The starting design is a 66-residue helical minibinder for which the model finds no settled position on its target, the type III-B CRISPR-associated protein Cmr5 from Pseudomonadota. Every structure and outcome here is computed, and none has been tested at the bench.

Target sequence: MSKPTLEQQRAQDAWSRCGDYTKEDVNIVKGLPALIMNSGLMQVLAFCHGKKGANEKVAQHLRAWLAKRFEGTARAVDFEPFMQALLNAKPADYQAITAEAFAWLRWMRQMAPARNADKGG

Starting design: MEEEKEEVLRYLRRRGLRRLIPIFEYLFENFDDFDDIVDIVVNLYAEKDDDFKEIEDFVKEVRRRR

Structure prediction before any mutation:
Amino acid sequence: MSKPTLEQQRAQDAWSRCGDYTKEDVNIVKGLPALIMNSGLMQVLAFCHGKKGANEKVAQHLRAWLAKRFEGTARAVDFEPFMQALLNAKPADYQAITAEAFAWLRWMRQMAPARNADKGG
Amino acid sequence: MEEEKEEVLRYLRRRGLRRLIPIFEYLFENFDDFDDIVDIVVNLYAEKDDDFKEIEDFVKEVRRRR
């Protein structure tokens, strides 16, 4: 089987993670891009971690994808070591990780509602 | 939701909250229900950002009028 493209890898990861998303999870993940634009990736991850619950669930999924994509910079999924990795990242690496977060969230924005569309109000 | 969008964007301009304009444009583009937008502003955004706190009551009031 040929290696999937990066876009295919992003889409596959998003599909696999959002399968059990509630309406709350869907709204959180759809809202993250605007929050990151407003406050930056680190502040958003810290905020979601402190909120616990569905916020941390979605934030953990984002960290897991980024850890897979940036093993050389941000290998760990757990909150504290992931944040340390971001604190120590070169500006160019931090920018690349942030751009990847947006790319993955673009797929989550599509996949999460699509997989859970029958869960109307 | 066009009425809610126009009302919110007008409020942002009047209050000098231009930084939030592209953020709310994203929200109106990507959410189908204004109630969900209000919930995200109140529960996710307003807790950590003074500008979102300033518009929090306004978006709640727009929701109530619907």

## Candidate 1

The binder takes D36->A in helix 3 and K48->R in a loop, and neither old residue has a dependable partner. The pair is predicted to be damaging. The binder still has no clear placement, so contacts cannot explain why, and the start remains the running best.

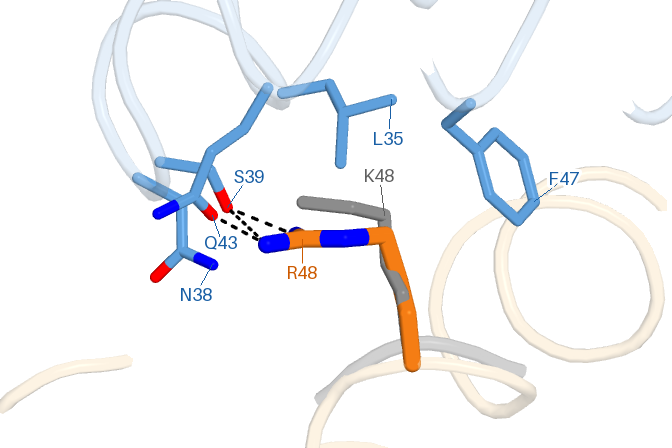
K48->R near target L35, N38 and F47, with the old side chain gray, the new one orange and target residues blue. Here and below, any dashes link polar atoms that lie close in one sampled model; some don't hold up in repeat predictions, and the text doesn't count them.

## Candidate 2

F31->S and D49->S alter two loop residues, again with no known partners. They are predicted to be tolerated, with no real gain. The placement stays uncertain, and neither is kept.

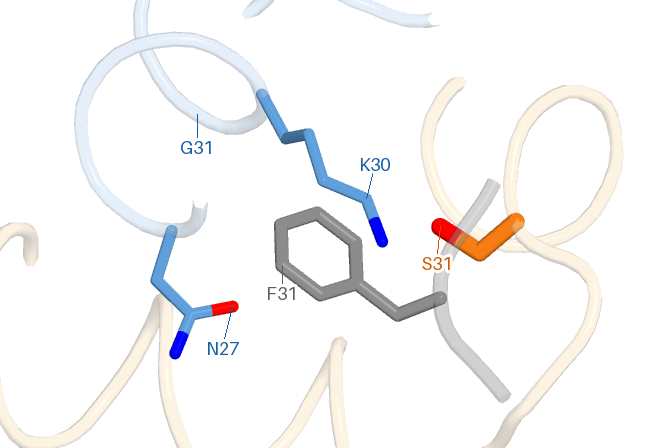
F31->S beside target N27, K30 and G31.

## Candidate 3

I40->F and L44->E replace two aliphatic residues of helix 3 that lack defined contacts. By the model, this design is more likely to bind, and it becomes the running best. The binder now docks: F40 lies against target G31 and L35, while E44 touches target L35, pairs with K51 and hydrogen-bonds to N55. A ring over exposed glycine and an acid beside lysine plausibly anchor the helix, though their contributions cannot be separated.

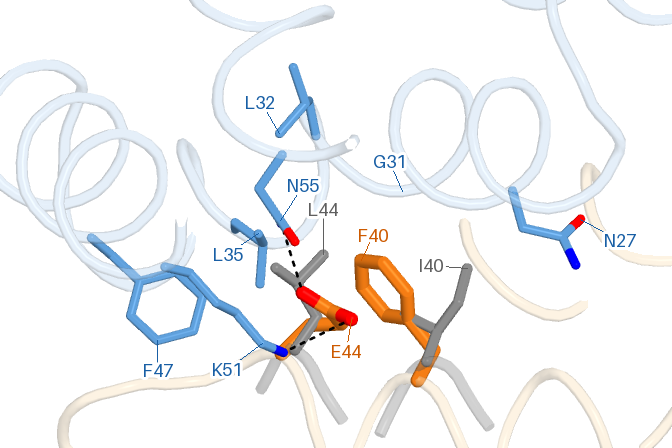
L44->E and I40->F with target G31, L35, K51 and N55.

## Candidate 4

This candidate combines Y26->D, N43->W and E44->F. Y26 covers target P33, A34, M37 and R109 and bonds to the K30 backbone, while N43 and E44 both engage target K51. The set is predicted to be damaging and is dropped. D26 pairs with target R109 but otherwise keeps only M37, W43 leans on target F47, K51 and N55, and F44 meets target L35 and N38. The added rings may not repay the lost polar bonds.

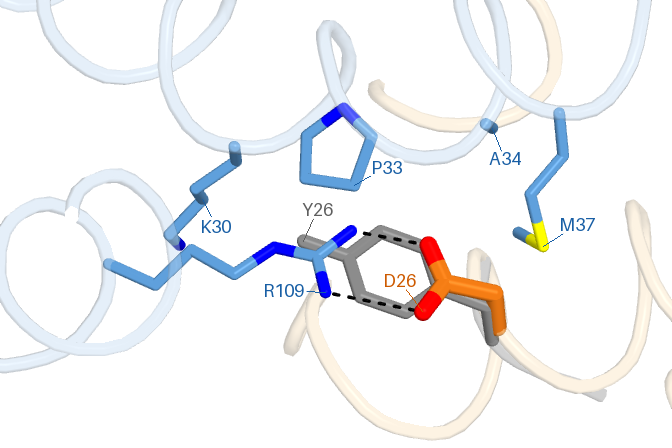
Y26->D among target P33, A34, M37 and R109.

## Candidate 5

F31->L changes a loop residue resting on target N27, K30 and G31. The model makes this design far less likely to bind, so F31 stays. With leucine, the binder no longer docks reliably. A broad, flat ring probably covers this glycine-containing stretch of helix better than a branched side chain.

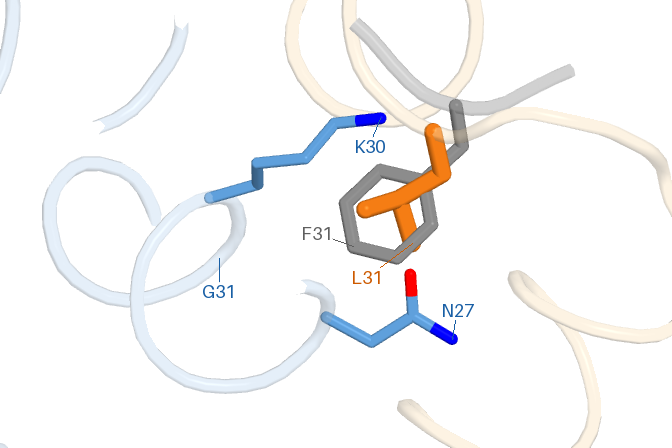
F31->L against target N27, K30 and G31.

## Candidate 6

E44->D shortens the acid that reaches target L35, K51 and N55, and F52->I replaces a ring touching target N38. Together they are predicted to be damaging, and neither is kept. D44 retains only the salt bridge, and I52 just grazes target N38. Reach seems to matter as well as charge at position 44, although either change could be responsible.

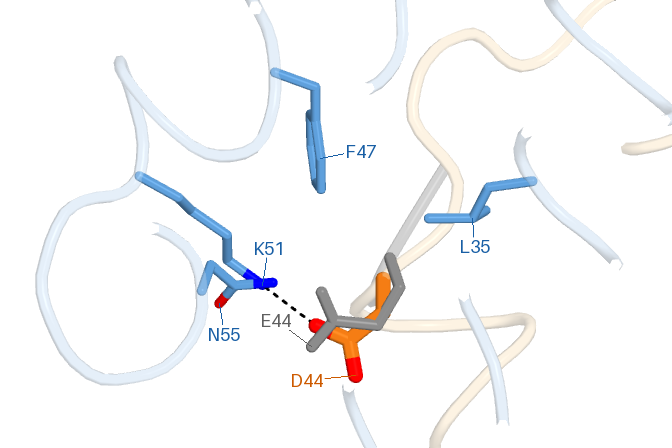
E44->D with target L35, F47, K51 and N55.

## Candidate 7

Y26->E replaces the tyrosine over target P33, A34, M37 and R109, and A46->F enlarges a loop residue touching target F47. The result is more likely to bind, by the model, and both changes carry forward. E26 keeps the nonpolar contacts and pairs with target R109, as binder E29 now does too. F46 settles on target L35 and N38. Better charge matching and more buried surface could each contribute.

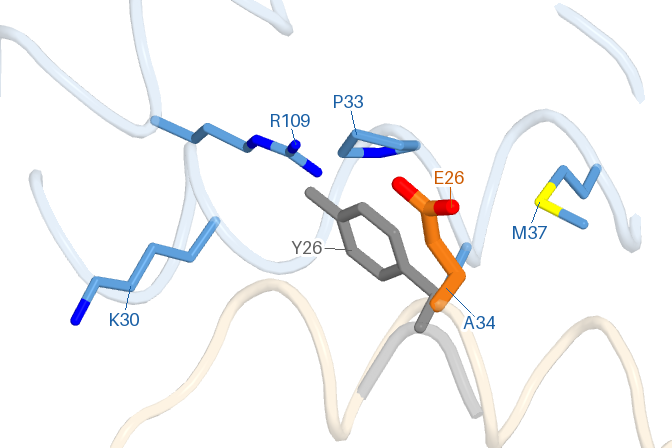
Y26->E among target P33, A34, M37 and R109.

## Candidate 8

The changes are I23->T, D36->S and E44->Q. In the running best, I23 touches target N38, D36 pairs with target K23, and E44 now rests on target F47. Binding is less likely, by the model, and the set is discarded. T23 shifts to target A34, S36 has no lasting partner, and Q44 only skims the surface. Removing two acids from a face that meets lysines is a plausible cost.

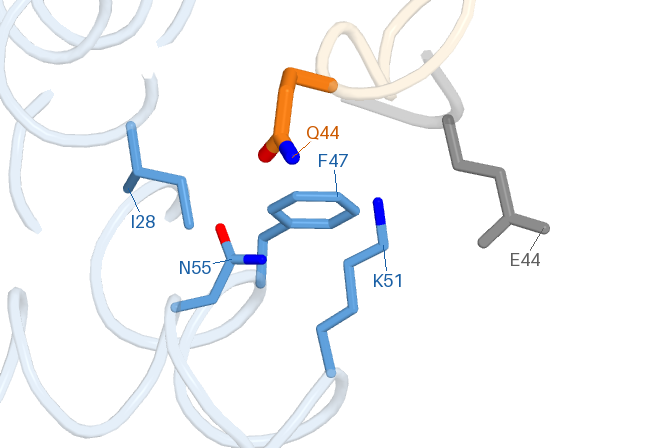
E44->Q near target I28, F47, K51 and N55, with the old binder overlaid on the new pose.

## Candidate 9

E29->K, F31->H and Y45->R come together. E29 pairs with target R109, F31 covers target N27, K30 and G31, and Y45 contacts target L35, F47 and N55. The combination is predicted to be severely damaging and is dropped. K29 puts a positive charge beside target R109, H31 bonds to target N27 but leaves G31, and R45 keeps only target F47. Repulsion and thinner packing probably add up.

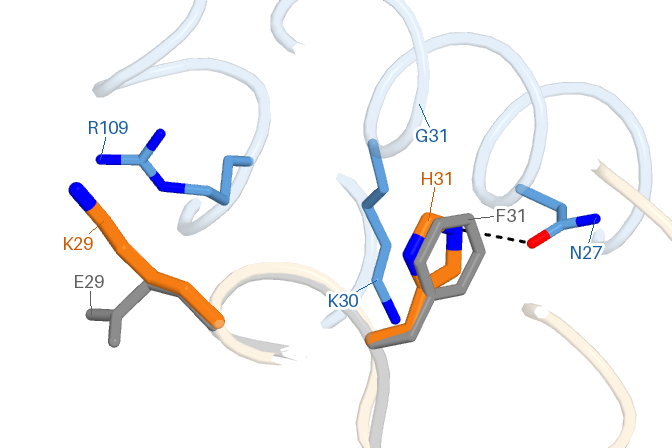
F31->H and E29->K with target N27, K30, G31 and R109.

## Candidate 10

F46->V shrinks the side chain lying on target L35 and N38. This single change is predicted to be damaging, so F46 stays. V46 still touches target L35, S39 and F47, while neighbouring Y45 moves from target F47 to N38. The loop rearranges, and valine probably fills the space less well than a ring.

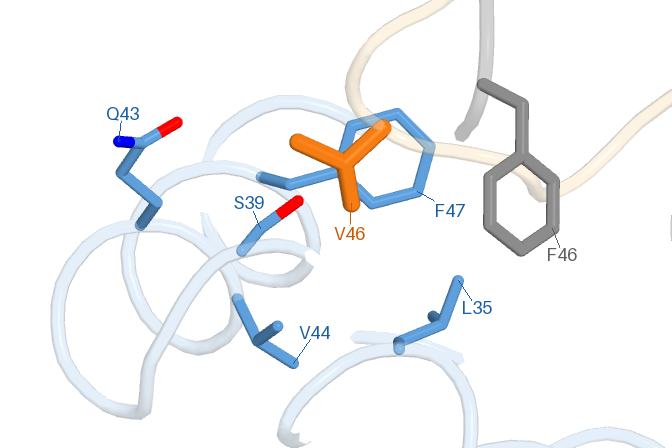
F46->V near target L35, S39 and F47, with the old binder overlaid on the new pose.

## Candidate 11

R19->N and N30->Q alter helix 2, where R19 hydrogen-bonds to target N38, and N30 to target R109 and the K30 backbone. By the model, the design is much less likely to bind, and the running best stands. N19 loses hold of the target. Q30 keeps target R109 but loses the bond to K30, and binder E26 and E29 both lose their salt bridges. This polar network appears sensitive to side-chain length.

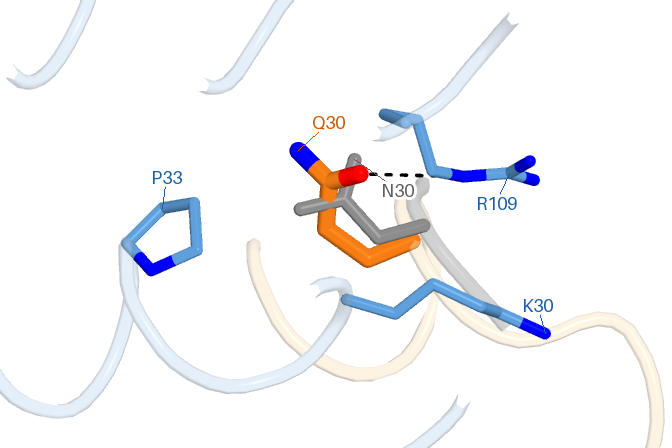
N30->Q beside target K30, P33 and R109.

## Candidate 12

D49->S returns on its own, replacing an aspartate that now hydrogen-bonds to target N38. It is predicted to be advantageous and joins the running best. S49 makes no lasting contact, but binder N43, E44 and Y45 gain hydrogen bonds to target K51, N55 and N38 respectively, while E26 loses its salt bridge. Serine may let the loop seat better, a benefit unseen in candidate 2, which was undocked and lacked F31.

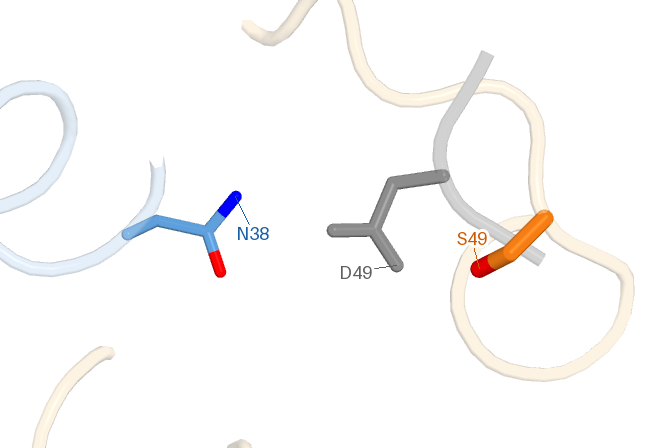
D49->S beside target N38.

## Candidate 13

I23->F, F40->L and F46->D change three packing residues. I23 touches target N38, F40 covers target G31 and L35, and F46 now spans target S39, Q43, V44 and F47. Binding becomes far less likely, by the model, and none is kept. F23 adds target A34 and L35, but L40 retains only target G31, and D46 only target F47. Losing two rings and putting a charge by a nonpolar patch probably outweighs any gain.

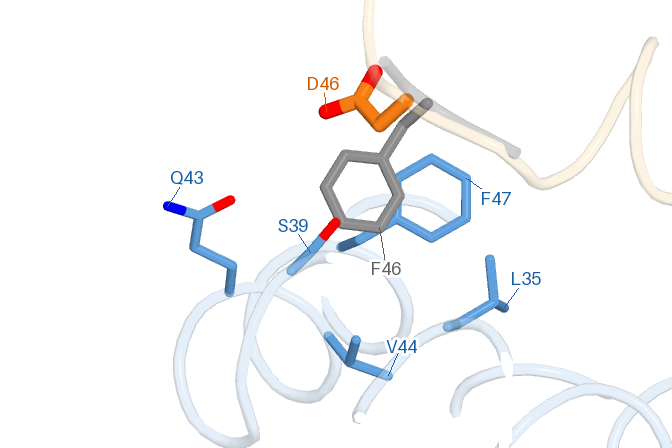
F46->D with target S39, Q43, V44 and F47.

## Candidate 14

P22->I replaces a proline that brushes target M37, and F46->A removes the ring spanning target S39, Q43, V44 and F47. The pair is predicted to be strongly damaging and is set aside. I22 is as peripheral as proline, and A46 reaches only target F47. Lost ring packing would agree with candidate 10, though an effect of I22 on helix 2 cannot be excluded.

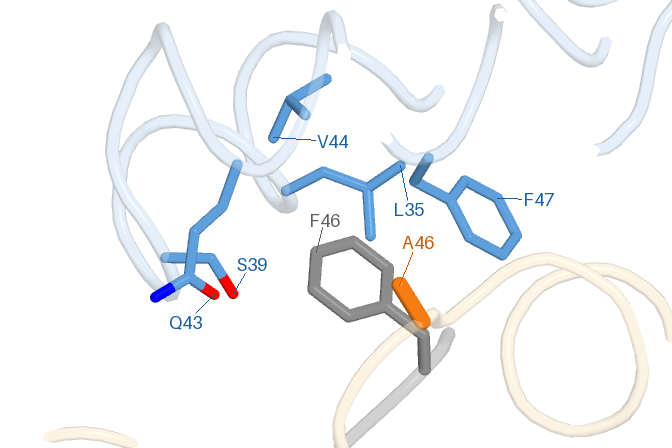
F46->A with target S39, Q43, V44 and F47.

## Candidate 15

F31->Y adds a hydroxyl to the ring on target N27, K30 and G31, and E44->W replaces the partner of target K51 and N55. The model finds this design far less likely to bind, and both changes are dropped. Y31 keeps its packing and adds bonds to the target backbone. W44 moves to target L35 and N38, and binder D36 lets go of target K23. The lost salt bridges look the likelier cause, but neither change is tested alone.

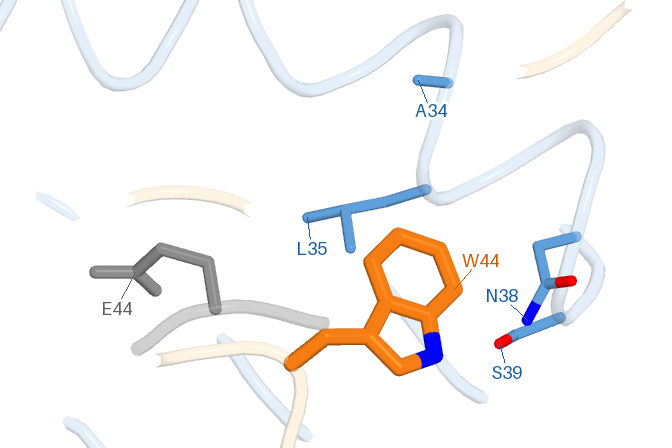
E44->W near target A34, L35, N38 and S39, with the old binder overlaid on the new pose.

## Candidate 16

Y45->F comes with E56->A and V59->L. Y45 lies on target L35 and hydrogen-bonds to N38, while the two helix 4 residues have no regular target partners. The trio is predicted to be advantageous and becomes the running best. F45 covers target A34, L35 and N38, and binder E44 adds target I28. A plain ring may suit this largely nonpolar spot, though A56 and L59, still off the interface, could help through the fold.

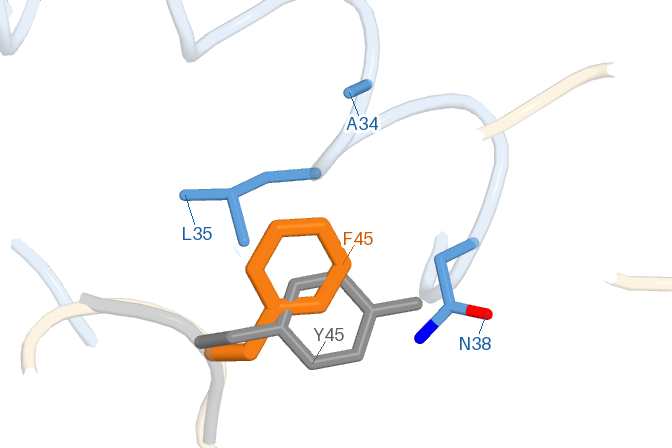
Y45->F against target A34, L35 and N38.

## Candidate 17

K48->L replaces a loop lysine with no persistent target contact. The change is predicted to be highly damaging, so K48 stays. L48 only grazes target L35, S39, Q43 and F47, while binder R19 and E47 lose their hydrogen bonds to target N38. Leucine may pull the loop out of place without packing well itself.

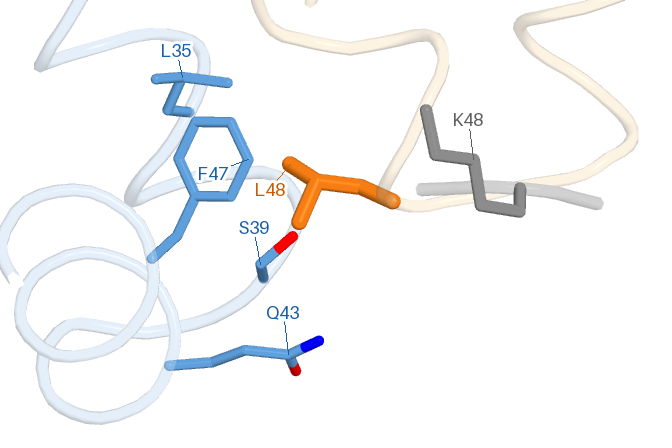
K48->L near target L35, S39, Q43 and F47, with the old binder overlaid on the new pose.

## The overall best

Candidate 16 is the best design and, by the model, far more likely to bind than the start, with a well-defined predicted interface. It carries Y26->E, I40->F, L44->E, Y45->F, A46->F, D49->S, E56->A and V59->L.

Final design: MEEEKEEVLRYLRRRGLRRLIPIFEELFENFDDFDDIVDFVVNEFFEKSDDFKEIADFLKEVRRRR

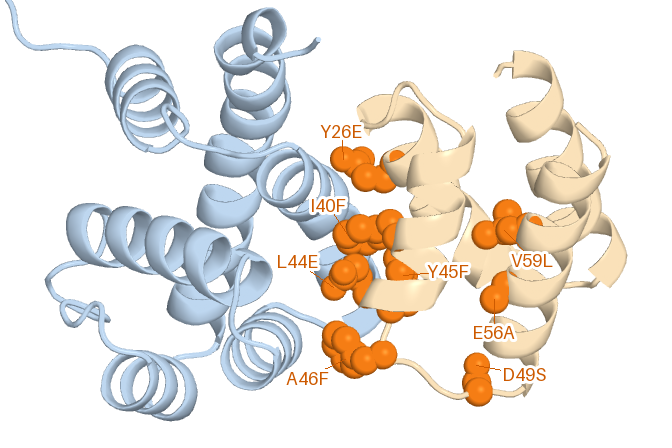
The final complex, with the target pale blue, the binder pale orange and side chains that differ from the start as orange spheres.

## What Cmr5 wants from a binder

The predictions favor aromatic rings along the target's helical face. Binder F31 and F40 flank target G31, F45 covers target A34 and L35, and F46 reaches target V44 and F47. Single changes support the rings at 31 and 46, while the evidence at 40 and 45 comes from combinations.

Around this core they favor acids facing basic residues: binder E29 with target R109, D36 with target K23, and a full-length glutamate at 44 with target K51. Hydrogen bonds complete the rim, from binder R19 and E47 to target N38, and from binder N30 to target K30 and R109. In the binder's loop, lysine at 48 and serine at 49 are preferred although neither holds the target.

The predictions argue against shrinking the rings, placing a positive charge beside target R109, making binder position 48 hydrophobic, or trading E44 for a shorter, neutral or bulky side chain.